# An antibody Fv against a Sutterellaceae acetyltransferase

The starting design was an antibody Fv set against an acetyltransferase from Sutterellaceae, with its heavy-chain loops making most of the contact. All structures and binding effects described here were computed, not measured.

Target: MIICELKNNQRTDALVSELVDIWEDSVRATHSFLTHADIETIKLYVPHAIKAVPHLFVARENTGSIHGFLGISGQKIEMLFIATQYRGHGLGKKLIQETMSLYPITDVVVNEQNQQAIGFYEHMGFEVYDRSAIDEHGGTFPILFMRKP

Starting Fv: VH: QVQLVQSGAEVKKPGSSVKVSCKASGGYIAMLAIGWVRQAPGQGLEWVGSVQPVPDETNYARKFQGRVTITADKSSNIAYMELTSLRFEDTAVYYCARRAWSRGDKGDDTYYYFLDVWGQGTTVTVSS VL: QSALTQPPSASGSPGQSVTISCTGTYNDVGNLNGVSWYQQHAGKVPKLMIFEVNKRLSGVPDRFSGSKSGNTASLTVSGLQAEDEADYYCSSYDVSLKSIVFGGGTKLTVL

Binder residues carry H: or L: for the heavy or light chain, target residues have no prefix, and numbering is sequential along each chain. CDR-H1 and CDR-H2 lay against the helical face spanning L44 to A49. CDR-H3 followed the loop from I134 to F141 and reached across to D38, while the light chain met A133, I134 and T140. Each design was built from and compared with the reference, the best design up to that point.

## CDR-H1 and the light-chain edge

H:Y28L/H:L32I was predicted to bind better and became the reference. Position 28 stayed peripheral, grazing A52, whereas H:I32 settled against H137, which the leucine had only brushed. The branched isoleucine may have fitted the histidine more closely, although neither replacement was tested alone.

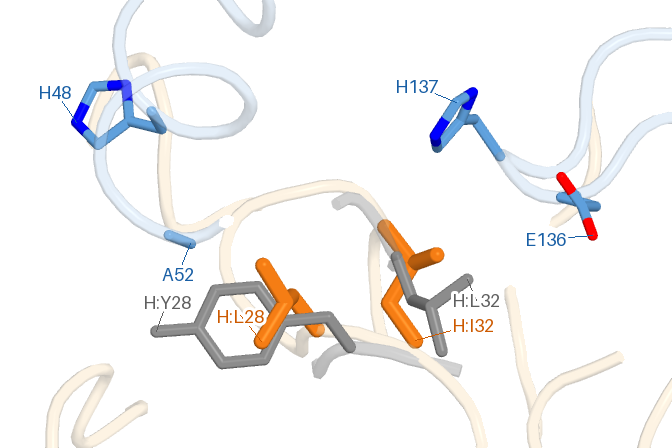
H:Y28L/H:L32I near H48, A52, E136 and H137, with old side chains in gray, new ones in orange and target residues in blue. Throughout, dashed lines are the polar contacts of just the one model drawn; the text goes by what most predictions agree on, which may be fewer bonds.

H:L28V/L:L57W brought a large predicted loss. The shorter valine no longer reached A52, and the tryptophan lay on I134 as the leucine had. Elsewhere, new hydrogen bonds formed to Y45 and H137, but H:R98 lost its bond to the E136 backbone, H:W101 lost one to T140, and H:M31 left A49. The bulky indole may have shifted the Fv, but its effect could not be separated from the valine's.

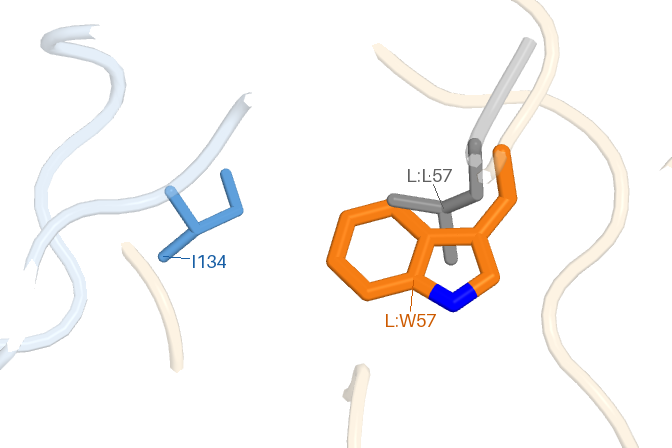
L:L57W beside I134.

## CDR-H3 at D38 and the D135–G138 segment

Predicted affinity was lower for H:R103A/L:F51Y/L:S58N. Alanine removed the salt bridge to D38, L:Y51 kept T140 but lost A133, and both H:W101 and L:E52 gave up a hydrogen bond to T140. A new bond from L:N58 to the R131 backbone apparently did not compensate.

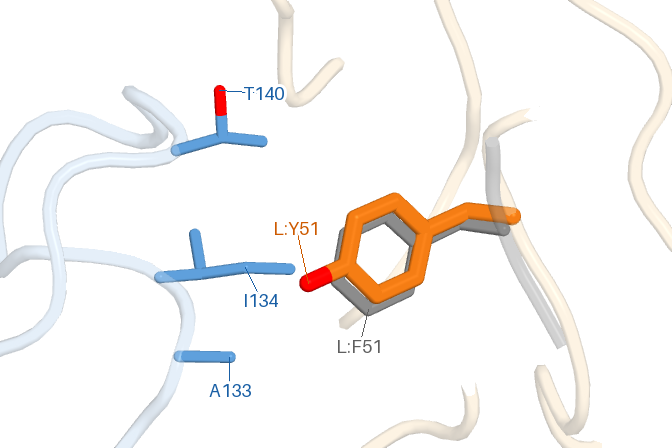
L:F51Y with A133, I134 and T140.

H:R103Y alone was predicted to weaken binding. Tyrosine rested against D38 and hydrogen-bonded to it, but could not pair with its charge, and H:W101 again lost a bond to T140. This suggested that a neutral donor was a poor substitute for a cation beside this carboxylate.

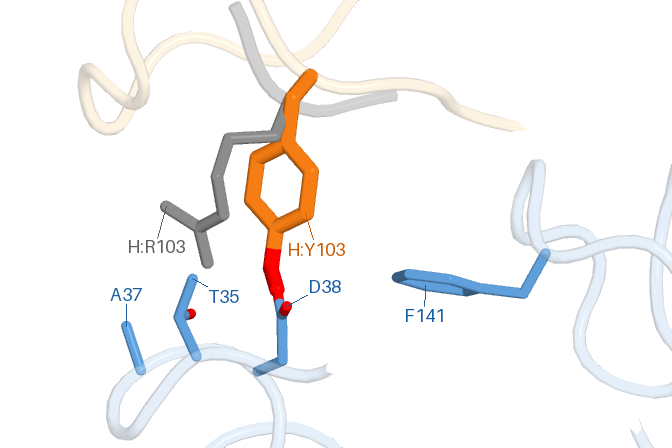
H:R103Y with T35, A37, D38 and F141.

With H:R98Q, predicted binding was sharply reduced, and the Fv could no longer be placed reliably. The arginine had hydrogen-bonded to the backbone of D135 and E136 while lying against G138. Glutamine, shorter and uncharged, probably could not span those carbonyls as a guanidinium group can.

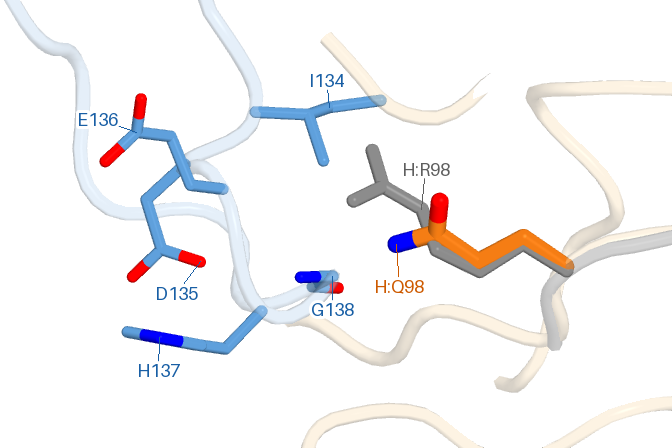
H:R98Q, overlaid on the reference pose, with target residues I134 to G138.

## CDR-H2 and CDR-H3 across the helices and loop

H:P55V gave a predicted gain and was carried forward. Valine contacted L44 just as proline had, and the new packing appeared elsewhere: H:M31 on H48, and H:W101 on T41 and I42. Releasing the proline's backbone constraint may have let the loops sit closer to the helices.

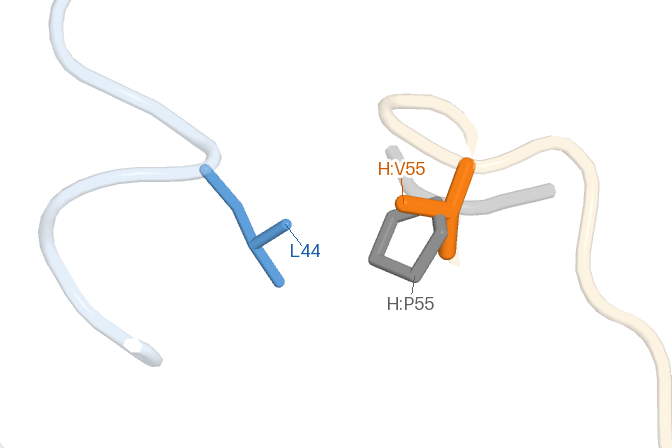
H:P55V beside L44.

H:R98Y/H:S102R was predicted to bind far worse, leaving the binding geometry uncertain. Tyrosine could not reproduce the arginine's charged hydrogen bonding to D135 and E136, and a long cation replaced the small serine bonded to T140. The first change fitted the earlier result at position 98, though crowding at 102 may also have contributed.

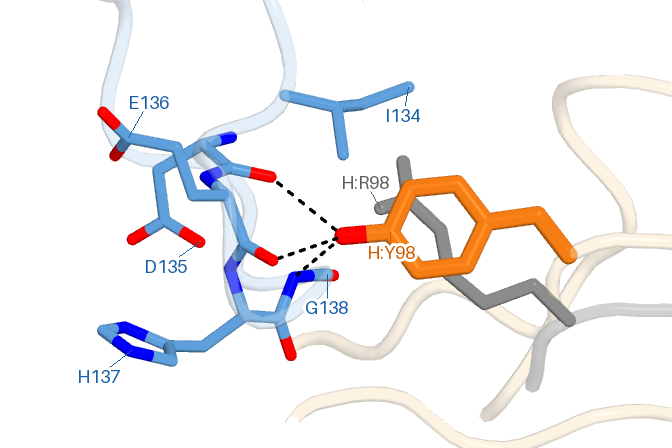
H:R98Y with target residues I134 to G138.

Predicted affinity fell steeply for H:I32S/H:R103I/H:F114E, and no dependable complex emerged. These replacements shortened the side chain on H137, removed the arginine that engaged F33, T35 and D38, and put a carboxylate where a phenyl ring had covered I134 and T140. Any of them could have been costly.

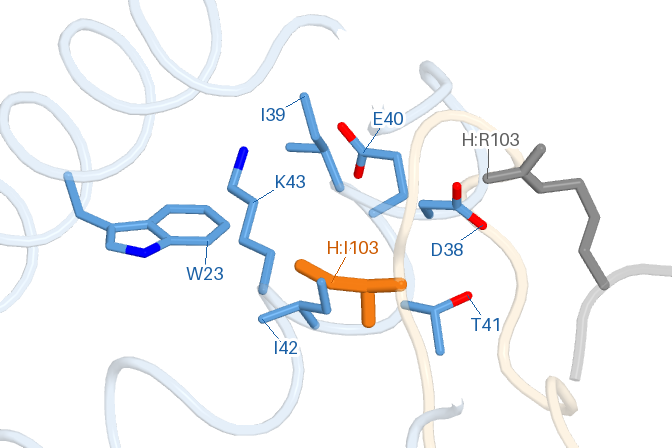
H:R103I, superimposed on the reference pose, with W23 and target residues D38 to K43.

## Around A37, T41 and Y45

H:Y111L left predicted binding essentially unchanged, and the reference was retained. The tyrosine had hydrogen-bonded to A37, D38 and T41, whereas leucine made no lasting contact. New bonds from H:Q1 to S132 and the I134 backbone may have offset the loss.

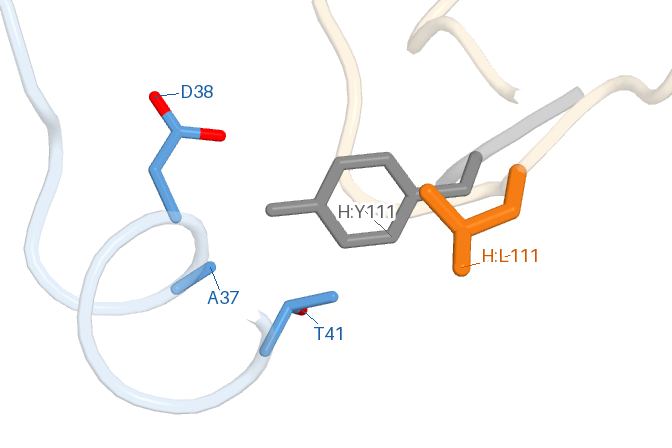
H:Y111L with A37, D38 and T41.

H:Q52I was predicted to strengthen binding and joined the reference. Glutamine's hydrogen bond to Y45 gave way to a glancing contact. H:A30 gained packing on H48, but H:V55 left L44 and H:Y111 lost its bond to T41. These contacts did not readily explain the improvement.

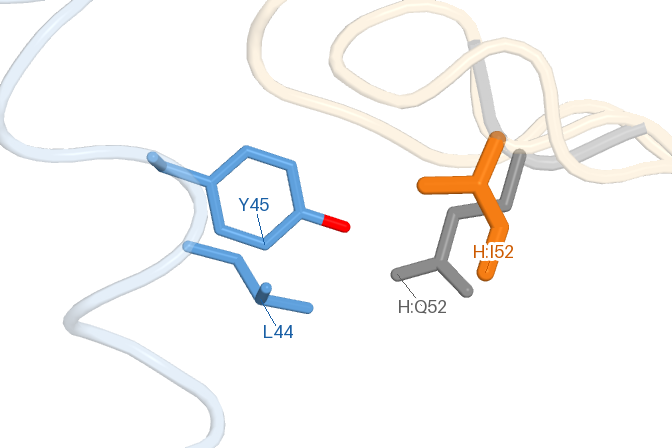
H:Q52I with L44 and Y45.

Repeated on this new background, H:Y111L was predicted to bind worse. The hydrogen bonds to A37 and D38 disappeared again, and leucine only skimmed T41. H:V54 gained contact with L44, but H:Q1 formed no new bonds this time. The tyrosine's value therefore seemed to depend on whether the rest of the interface could compensate.

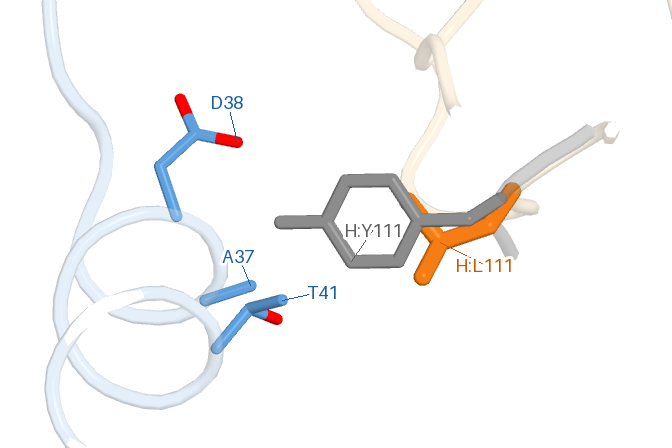
H:Y111L in the H:Q52I background, with A37, D38 and T41.

## H48 and the H137–F141 segment

Predicted binding was improved by H:M31Q/H:W101Y/H:S102A, which became the reference. Methionine had packed on Y45 and H48; glutamine instead hydrogen-bonded to H48 and the Y45 backbone while keeping A49 and H137. H:Y101 preserved the tryptophan's backbone pairing with G138 and T140 and its packing apart from I42. H:A102 rested on T140 as serine had, and H:V54 gained L44. The amide's new bonds were a plausible source of the gain, but no design isolated them.

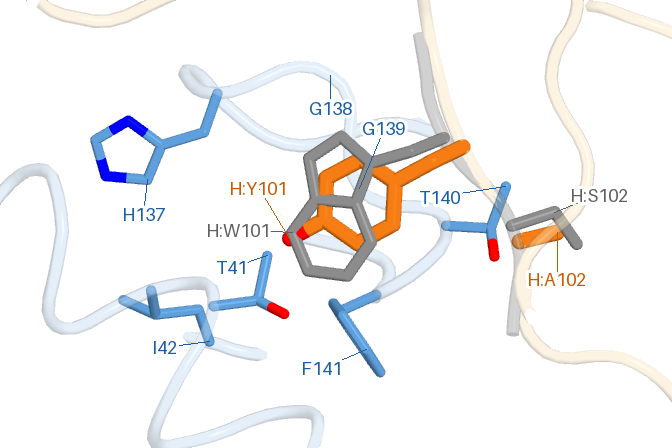
H:W101Y/H:S102A with T41, I42 and target residues H137 to F141.

H:Q31E/H:R98Y produced a large predicted loss and an unresolved binding mode. Glutamate cannot donate a hydrogen bond to the Y45 carbonyl, and tyrosine again displaced the arginine that held D135 and E136. Because every design lacking H:R98 had fared similarly, the glutamate's own cost remained unknown.

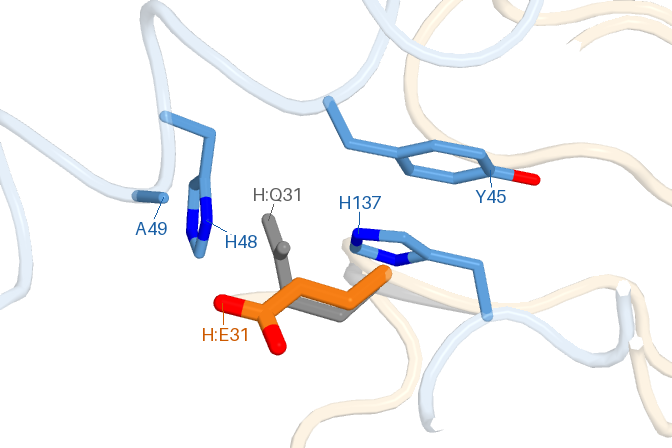
H:Q31E, laid onto the reference pose, with Y45, H48, A49 and H137.

For H:Y101E, predicted affinity was much lower, and the Fv's position was poorly defined. The ring had covered T41, G138, G139 and F141. Glutamate could in principle keep the backbone bonds, so the likelier causes were the lost aromatic surface and a charge placed in a largely nonpolar site.

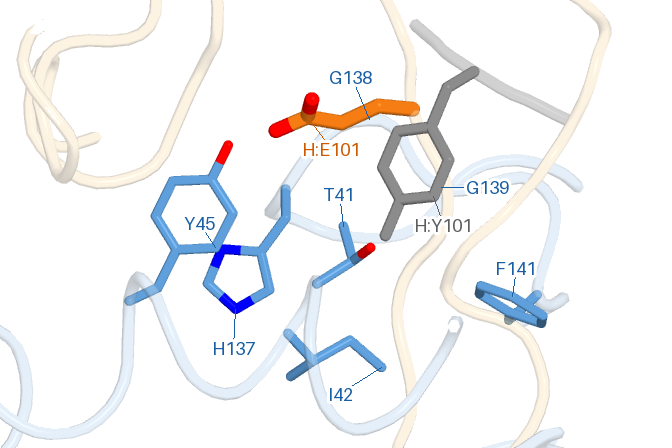
H:Y101E, modelled in the reference pose, with T41, I42, Y45, H137, G138, G139 and F141.

## What the target asks of a binder

The best design combined H:Y28L/H:M31Q/H:L32I/H:Q52I/H:P55V/H:W101Y/H:S102A. It was predicted to bind far better than the start, with a confidently modelled interface.

Best Fv: VH: QVQLVQSGAEVKKPGSSVKVSCKASGGLIAQIAIGWVRQAPGQGLEWVGSVIPVVDETNYARKFQGRVTITADKSSNIAYMELTSLRFEDTAVYYCARRAYARGDKGDDTYYYFLDVWGQGTTVTVSS VL: QSALTQPPSASGSPGQSVTISCTGTYNDVGNLNGVSWYQQHAGKVPKLMIFEVNKRLSGVPDRFSGSKSGNTASLTVSGLQAEDEADYYCSSYDVSLKSIVFGGGTKLTVL

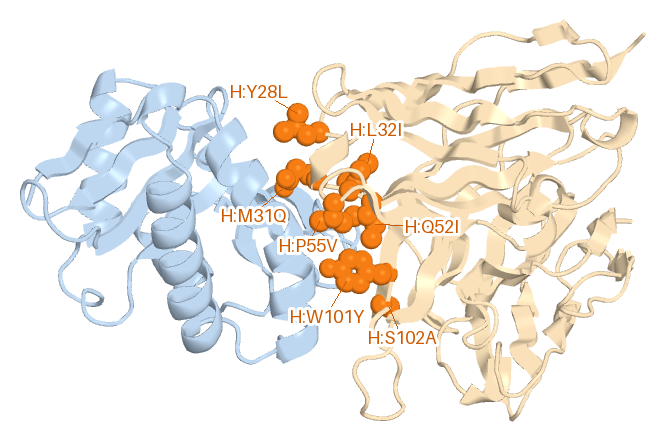
The whole complex, with the target in pale blue, the binder in pale orange and side chains that differ from the start as orange spheres.

The predictions favored a CDR-H3 anchored along the I134–F141 loop, with H:R98 bonding to the D135 and E136 backbone and an aromatic residue at H:101 covering G138, G139 and F141. D38 was best served by the charge of H:R103, supported by the hydrogen bonds of H:Y111. Toward the helical face, they favored aliphatic side chains at H:52 and H:55. Glutamine at H:31, isoleucine at H:32 and a small residue at H:102 also suited the site, though each was supported only in combination.

The clearest changes to avoid were replacing either arginine and putting an acid at H:101. On weaker evidence, the predictions also argued against an acid at H:114 and extra bulk at H:102 or L:57, all of which faced I134 or T140.